# An antibody Fv against a FeoA family protein

The surface this antibody covers on its target, a FeoA family protein, comprises an exposed strand, a neighbouring helix and loop, and the C-terminal strand. It offers both hydrophobic side chains and accessible backbone. All structures and changes in binding described here come from computation, with no measurement to confirm them.

Target sequence: MSLLESGASAVVESLSFSRDMLQRLLELGIKPGVRFNVVLKNSDFIIKLDENRIAIDKVLCNNIIVSLA

Starting Fv: VH: EVQLVESGGGLVKPGGSLKLSCTASGFTISRYPMSWVRQTPEKRLEWVAFIPAGGINTYYPDTVKGRFTISRDNAENTLYLQMSSLKSEDTAIYYCARLFHGSYDYWGLGTTLTVSS VL: DIQMTQSPSSLSASLGGRVTITCKASQDVFNALAWYQHKPGKGPRLLIHYASTLQPGIPSRFSGSGSGRDYSFSISNLEPEDVATYYCLQGLTLGSFGAGTKLELK

Here is the predicted structure of the unmutated complex.
Amino acid sequence: MSLLESGASAVVESLSFSRDMLQRLLELGIKPGVRFNVVLKNSDFIIKLDENRIAIDKVLCNNIIVSLA
Amino acid sequence: EVQLVESGGGLVKPGGSLKLSCTASGFTISRYPMSWVRQTPEKRLEWVAFIPAGGINTYYPDTVKGRFTISRDNAENTLYLQMSSLKSEDTAIYYCARLFHGSYDYWGLGTTLTVSS
Amino acid sequence: DIQMTQSPSSLSASLGGRVTITCKASQDVFNALAWYQHKPGKGPRLLIHYASTLQPGIPSRFSGSGSGRDYSFSISNLEPEDVATYYCLQGLTLGSFGAGTKLELK
Repeated sequence: MSLLESGASAVVESLSFSRDMLQRLLELGIKPGVRFNVVLKNSDFIIKLDENRIAIDKVLCNNIIVSLA
Repeated sequence: EVQLVESGGGLVKPGGSLKLSCTASGFTISRYPMSWVRQTPEKRLEWVAFIPAGGINTYYPDTVKGRFTISRDNAENTLYLQMSSLKSEDTAIYYCARLFHGSYDYWGLGTTLTVSS
Repeated sequence: DIQMTQSPSSLSASLGGRVTITCKASQDVFNALAWYQHKPGKGPRLLIHYASTLQPGIPSRFSGSGSGRDYSFSISNLEPEDVATYYCLQGLTLGSFGAGTKLELK
């Protein structure tokens, strides 16, 4: 995920995290099969997921596995 | 038509090395997470290497970490598995697989690695 | 790591019959669960993803259900080509497979 550019679209495929962080991401609606758009890429990733905007720490984005299809 | 074709399997002695290749057609390999999954003689399936679509992080289970390296050549649309310090328990059929919609939706026919003295 | 407990390890059933295979995850996998068919000399074939969604081209006699930690897979109207080993996979994290179920015909 961390290599996505602003305006890119992707699908969440897998989450490589410990149990606690995994649960937090799932509570935000970040789970396998979810489609999102990158709104802004700076110190954090701002993504649009359905009608919501979510800020995700850039370090965490390294372990959110996505497809670009 | 999506196709994945593995090659490079063979017979290797313990401690040896081998590199597997998987050529993809019908899709662009860099747009999908890709994995190597093996089937053991006991008929268990287990992933052994994983590479994200645009990412540079690679992932391995503890059983192969430090011995296996997954890589891809986007220009050749080809996935690789470099294996070293091979053990008898690495004997398996090795498949490359594409991850899409949370599942491995396309697999190759497999290539067989046998590690034996 | 998420462990998948698949039952039974083998089944024997008659043509035209119905079988059910189960997988239990060590934690909730939020329907990120797939079912595969594997025959010798071929790669595994994806049948069902997201617990219950049938892949294009897969006959409707294959079905999946479940949620949370508990998932089921069924084949109705068994045909000779259904002789295979079947596996579940959790896809929430970097996947783990069930141990497999070998299906044979009586």

Heavy- and light-chain residues carry the prefixes H: and L:, and target residues have none. Numbering runs sequentially along each chain. Each variant is compared with the parent, the best design up to that point.

Initially, CDR-H1 and CDR-H2 cover the stretch from N62 to A69, CDR-H3 meets E13, and the light chain spans S14 to S16, L22, L26, P32 and G33.

## 1. H:Y59L and L:Y50L

Swapping H:Y59L in CDR-H2 and L:Y50L in CDR-L2 is predicted to diminish binding. In the parent, H:Y59 lies against I65 and hydrogen-bonds to N63 and the N62 backbone, while L:Y50 covers P32 and G33 and bonds to the G33 backbone. Leucine has neither ring nor hydroxyl, which may explain the loss, although the variant cannot be placed reliably on the target.

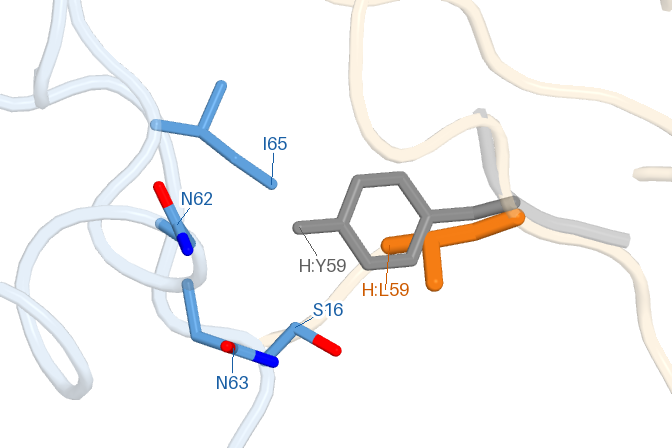
H:Y59L near S16, N62, N63 and I65, with the old side chain gray, the new one orange and target residues blue. These views use one predicted model apiece and draw its polar contacts as dashes; some don't hold up in repeat predictions, and the text doesn't count them.

## 2. H:S30Y and H:F100Y

With H:S30Y in CDR-H1 and H:F100Y in CDR-H3, the variant ranks about level with the parent. H:Y30 rests on L68, which serine only grazes, and H:Y100 meets A69 as phenylalanine does. L:Y50, meanwhile, loses its packing against G33. Extra contact at the target's terminus brings no evident net gain, and the parent stays.

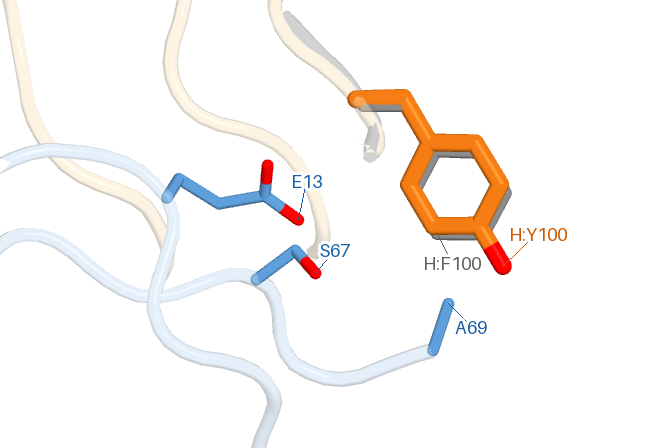
H:F100Y with E13, S67 and A69.

## 3. H:R31K and L:F30Y

The pair H:R31K in CDR-H1 and L:F30Y in CDR-L1 is expected to reduce affinity. The parent's H:R31 leans on L68 and bonds to its backbone through both main chain and side chain; L:F30 touches L26. Lysine keeps the charge but lacks arginine's flat, multiply donating guanidinium group. That could matter, but the variant's pose is too uncertain to tell.

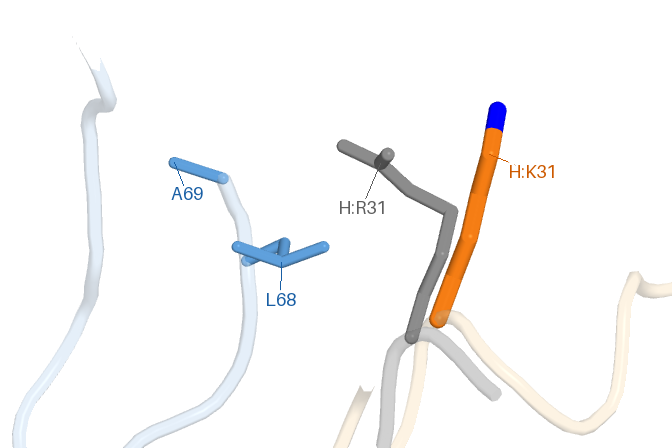
H:R31K beside L68 and A69.

## 4. H:Y59H and L:L94K

Combining H:Y59H with the CDR-L3 swap L:L94K is inferior by the score. Histidine is probably too short to reproduce tyrosine's bonds to N62 and N63. Lysine puts a charge where L:L94 sits against S16 and bonds through its backbone to S14. No dependable pose emerges, and either swap could be responsible.

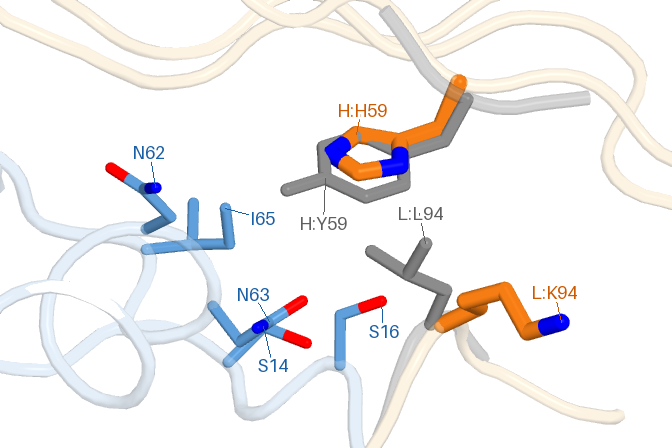
H:Y59H and L:L94K with S14, S16, N62, N63 and I65.

## 5. H:P52N

The single CDR-H2 swap H:P52N is predicted to boost binding. Proline simply rests on I65. Asparagine keeps that contact and adds hydrogen bonds to the backbone of I64 and V66. Its amide can both donate and accept, a likely reason it suits an exposed strand edge.

Elsewhere, H:R31 gains a bond to the A69 backbone and the L:G91 backbone gains one to S14, while the contacts of H:Y32 with A69, H:F50 with I65 and H:Y59 with N63 lapse. This variant becomes the parent.

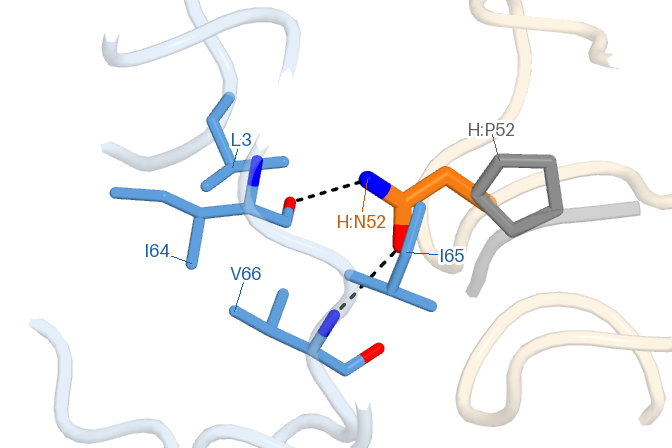
H:P52N among L3, I64, I65 and V66.

## 6. H:P33Q and L:L94K

H:P33Q in CDR-H1, together with L:L94K, ranks far worse. The parent's H:P33 nestles among E13, I65, V66 and S67, where glutamine may be too long. L:L94 now touches I65 as well as S16 and pairs its backbone with L15, a snug setting for a charged lysine. Without a credible pose, both explanations remain conjecture.

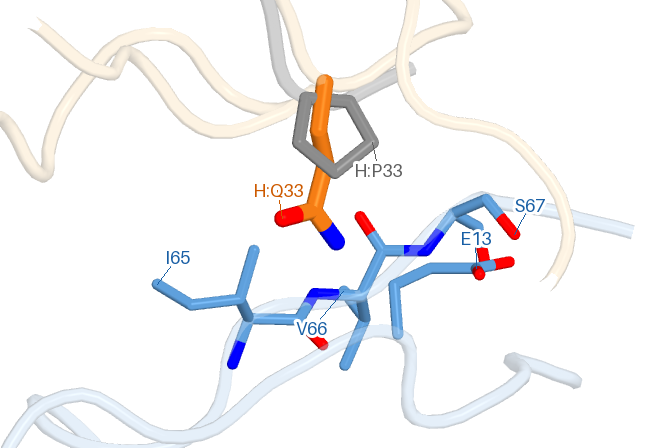
H:P33Q overlaid on the parent's pose, with E13, I65, V66 and S67.

## 7. H:Y59T and L:Y50F

A large drop in affinity is expected when H:Y59T accompanies L:Y50F. Threonine is unlikely to match tyrosine's reach to S16, I65 and the N62 backbone, and phenylalanine lacks the hydroxyl that bonds to G33. The modelled complex is again unreliable. Every replacement of H:Y59 has fared poorly, which suggests that its long, hydroxyl-tipped ring matters, though none is tested alone.

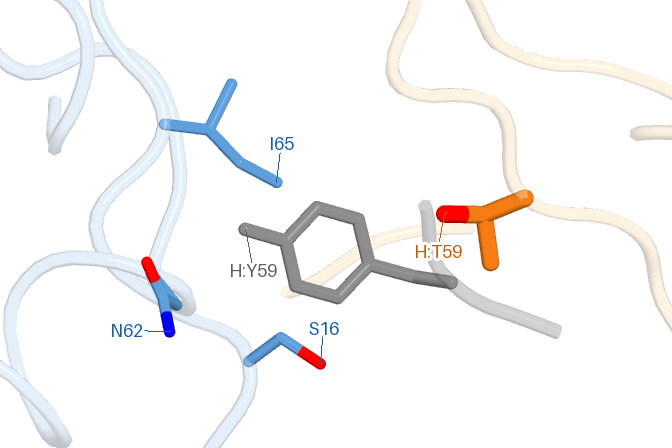
H:Y59T near S16, N62 and I65.

## 8. H:P33T and L:A32F

The variant carrying H:P33T and the CDR-L1 swap L:A32F is superior by the score. Threonine gives up proline's contact with E13 but stays on I65, bonds to the V66 backbone, and uses its own backbone to bond to S67. A compact polar residue may fit where the longer glutamine does not. L:F32 extends alanine's contact with P32 to include K31.

H:A53 also pairs its backbone with V66 and touches S67, and H:H101 reaches G33. Losses include the H:N52 bond to I64, the L:Y50 bond to G33 and the H:Y59 contact with S16. The swaps share the credit, and both pass into the new parent.

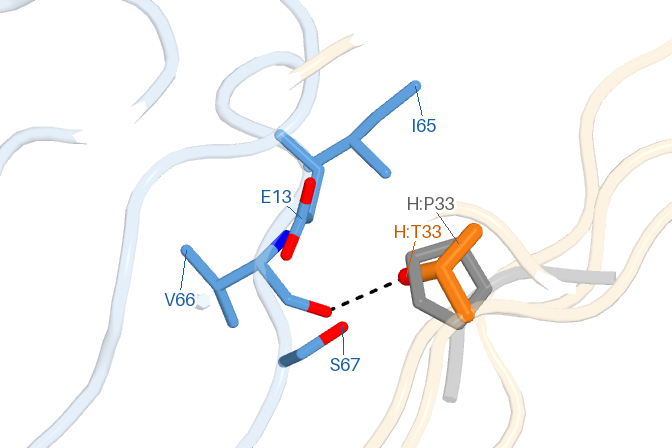
H:P33T with E13, I65, V66 and S67.

## 9. H:H101S and L:T93F

Introducing H:H101S in CDR-H3 and L:T93F in CDR-L3 is predicted to diminish binding sharply. Serine preserves the backbone bond to E13 but loses histidine's contact with G33. Phenylalanine keeps threonine's contact with L22 and spreads onto S16 and F17, forfeiting the bond to the L15 backbone. The ring may be too bulky here, or the missing histidine may be the cost.

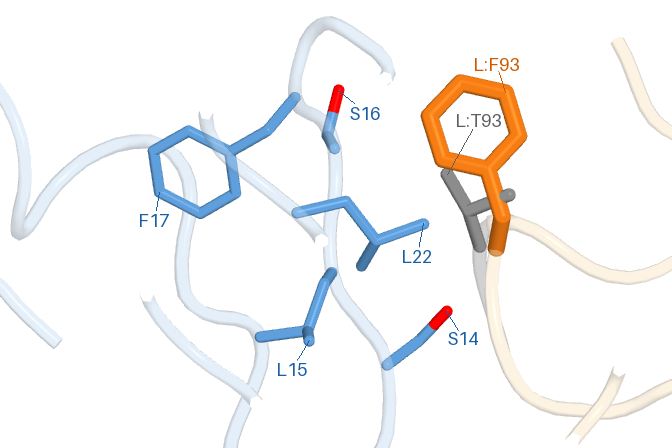
L:T93F beside S14, L15, S16, F17 and L22.

## 10. H:F50D and H:F100Y

With H:F50D in CDR-H2 and H:F100Y, the design ranks far below the parent. H:F50 only brushes I65, and aspartate makes no lasting target contact. Either ring at H:100 merely skims E13. L:T93 trades its L15 bond for a backbone bond to S14, and L:L94 reaches I65.

These small shifts hardly explain so large a loss. Since H:F100Y appears harmless in variant 2, suspicion falls on aspartate, whose charge may be poorly solvated near I65.

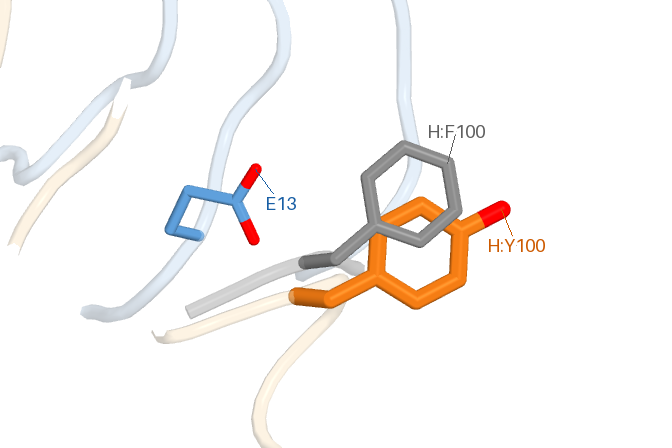
H:F100Y next to E13.

## 11. H:G55S and H:G102R

H:G55S in CDR-H2 plus H:G102R in CDR-H3 is markedly inferior by the score. Serine settles against L3, which glycine scarcely reaches. Arginine retains the backbone bond to E13 and adds contact with P32 and G33.

However, H:T33 loses its bond to S67 and H:A53 its pairing with V66. H:R31 shifts a bond from A69 to L68, H:Y32 regains A69, and H:N52 regains I64. The added bulk may displace the heavy chain along the C-terminal strand.

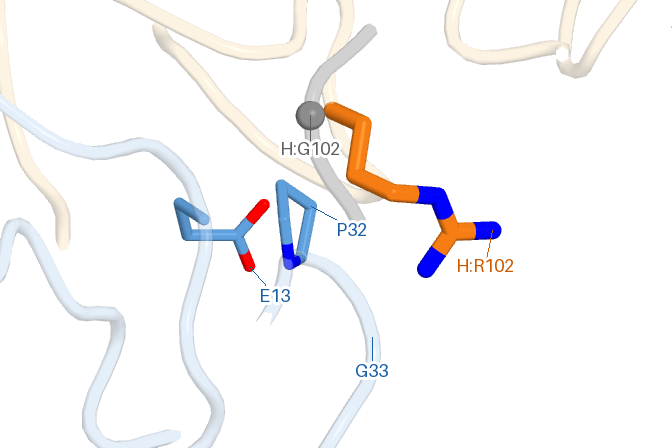
H:G102R with E13, P32 and G33.

## 12. H:S30F and L:L92M

Pairing H:S30F with the CDR-L3 swap L:L92M is expected to reduce affinity greatly. H:F30 makes firmer contact with L68 than serine does. Methionine, like leucine, meets L22, L26 and P32 and pairs its backbone with L15.

The local contacts thus leave the result unexplained. Farther away, L:L94 gains I65, but the bonds from H:T33 to S67, H:A53 to V66 and L:T93 to L15 disappear, suggesting a subtly poorer fit overall.

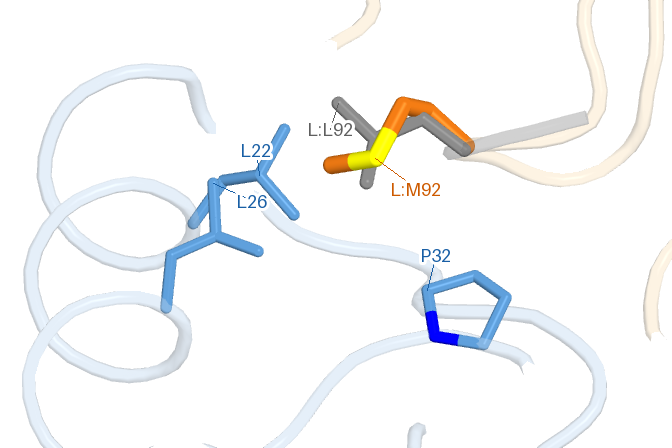
L:L92M against L22, L26 and P32.

## 13. L:L92D

On its own, L:L92D ranks far worse. The parent's leucine occupies the hydrophobic patch formed by L22, L26 and P32 while its backbone pairs with L15. The variant has no trustworthy pose, but burying a carboxylate among these nonpolar side chains would be costly. This isolated swap is direct evidence that the prediction depends on L:92.

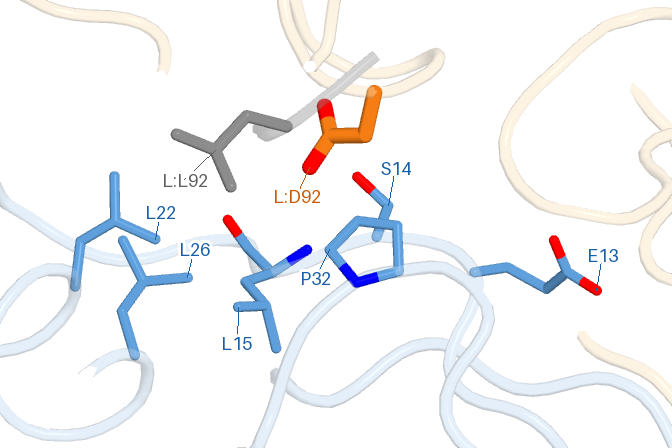
L:L92D overlaid on the parent's pose, with E13, S14, L15, L22, L26 and P32.

## 14. H:G55I and L:F30Y

H:G55I with L:F30Y leaves predicted binding essentially unchanged. Isoleucine, like glycine, has only fleeting contact with L3, and tyrosine rests on L26 as phenylalanine does. Both positions seem tolerant, which points tentatively to H:R31K in variant 3 and H:G102R in variant 11 as the harmful swaps. The parent is retained.

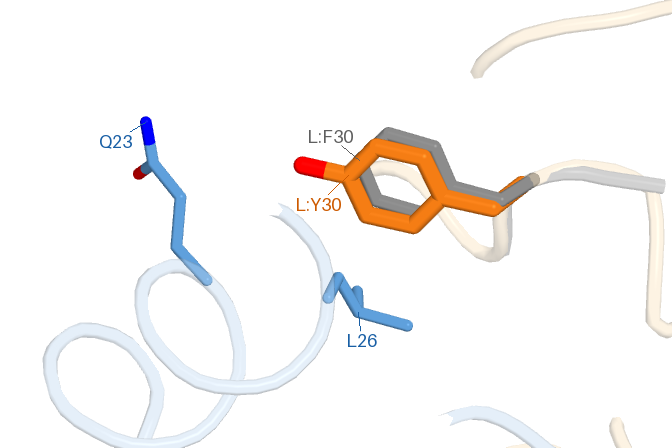
L:F30Y near Q23 and L26.

## 15. H:A53P and L:T93V

Together, H:A53P in CDR-H2 and L:T93V are expected to enhance affinity. Proline, lacking an amide hydrogen, gives up alanine's backbone pairing with V66 but covers L68 as well as S67. Valine loses threonine's bond to L15 and stays on L22. Phenylalanine also loses that bond in variant 9, so valine's smaller size may be the difference.

H:F50 returns to I65, H:I56 reaches L3, and H:G102 now bonds to the backbone of E13. H:N52 lets go of I65 and V66. Better packing may outweigh the lost hydrogen bonds, though neither swap is isolated. Both are carried forward.

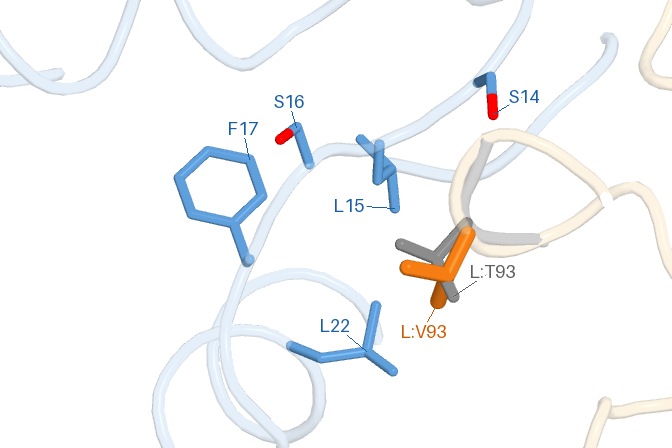
L:T93V beside S14, L15, S16, F17 and L22.

## 16. L:L92R and L:L94R

The double swap L:L92R and L:L94R is far inferior by the score. Both parental leucines bond through their backbones to S14 and L15; L:L92 covers L22, L26 and P32, and L:L94 lies on L15 and S16. Arginines bring bulk and positive charge to this largely nonpolar area, near the target's own R19. That mismatch is plausible, but the pose is unresolved.

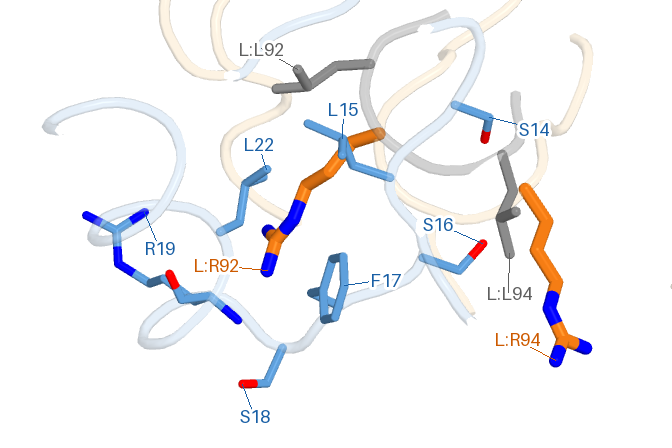
L:L92R and L:L94R with S14, L15, S16, F17, S18, R19 and L22.

## 17. H:F50N and L:L92R

For H:F50N with L:L92R, the prediction is much weaker binding. Asparagine replaces the ring that rests on I65, and arginine again replaces the leucine facing L22, L26 and P32. No convincing complex is modelled. Given the aspartate result, charge of either sign seems unsuited to L:92, although H:F50N may contribute.

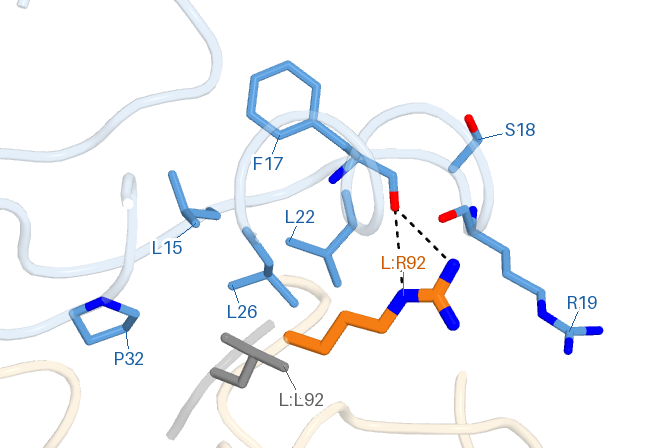
L:L92R with L15, F17, S18, R19, L22, L26 and P32.

## The resulting design

Variant 15 is the best overall, carrying H:P33T, H:P52N, H:A53P, L:A32F and L:T93V. It ranks far better than the starting Fv, and its interface is predicted with moderate confidence.

Final Fv: VH: EVQLVESGGGLVKPGGSLKLSCTASGFTISRYTMSWVRQTPEKRLEWVAFINPGGINTYYPDTVKGRFTISRDNAENTLYLQMSSLKSEDTAIYYCARLFHGSYDYWGLGTTLTVSS VL: DIQMTQSPSSLSASLGGRVTITCKASQDVFNFLAWYQHKPGKGPRLLIHYASTLQPGIPSRFSGSGSGRDYSFSISNLEPEDVATYYCLQGLVLGSFGAGTKLELK

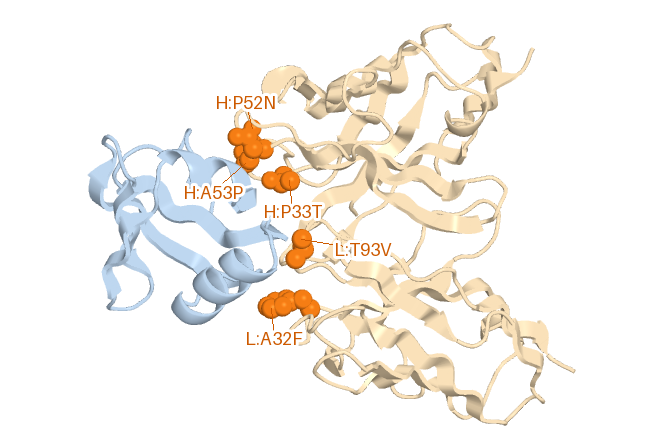
The final complex, with the target pale blue, the binder pale orange and side chains that differ from the start as orange spheres.

## What the target wants from a binder

On the light chain, the predictions favor leucine at L:92 for the patch of L22, L26 and P32, with compact L:V93 and L:L94 alongside and the CDR-L3 backbone bonded to S14 and L15. Aromatic rings at L:30 and L:32 cover L26, K31 and P32.

Along the C-terminal strand, they favor small residues that bond to the backbone or fit closely against it: H:T33, H:P53 and H:N52, whose benefit is isolated even though its contacts later fade. H:F50 and H:Y59 flank I65, H:R31 holds L68 and A69, and the backbone of H:H101 and H:G102 engages E13.

The predictions disfavor charge at L:92 most clearly. On paired evidence only, they also argue against charge at L:94, polar residues at H:50, shorter residues at H:59, and bulk at H:33, H:102 or L:93. Added contact alone is a poor guide, since several variants touch more of the target at the swapped positions yet rank no better.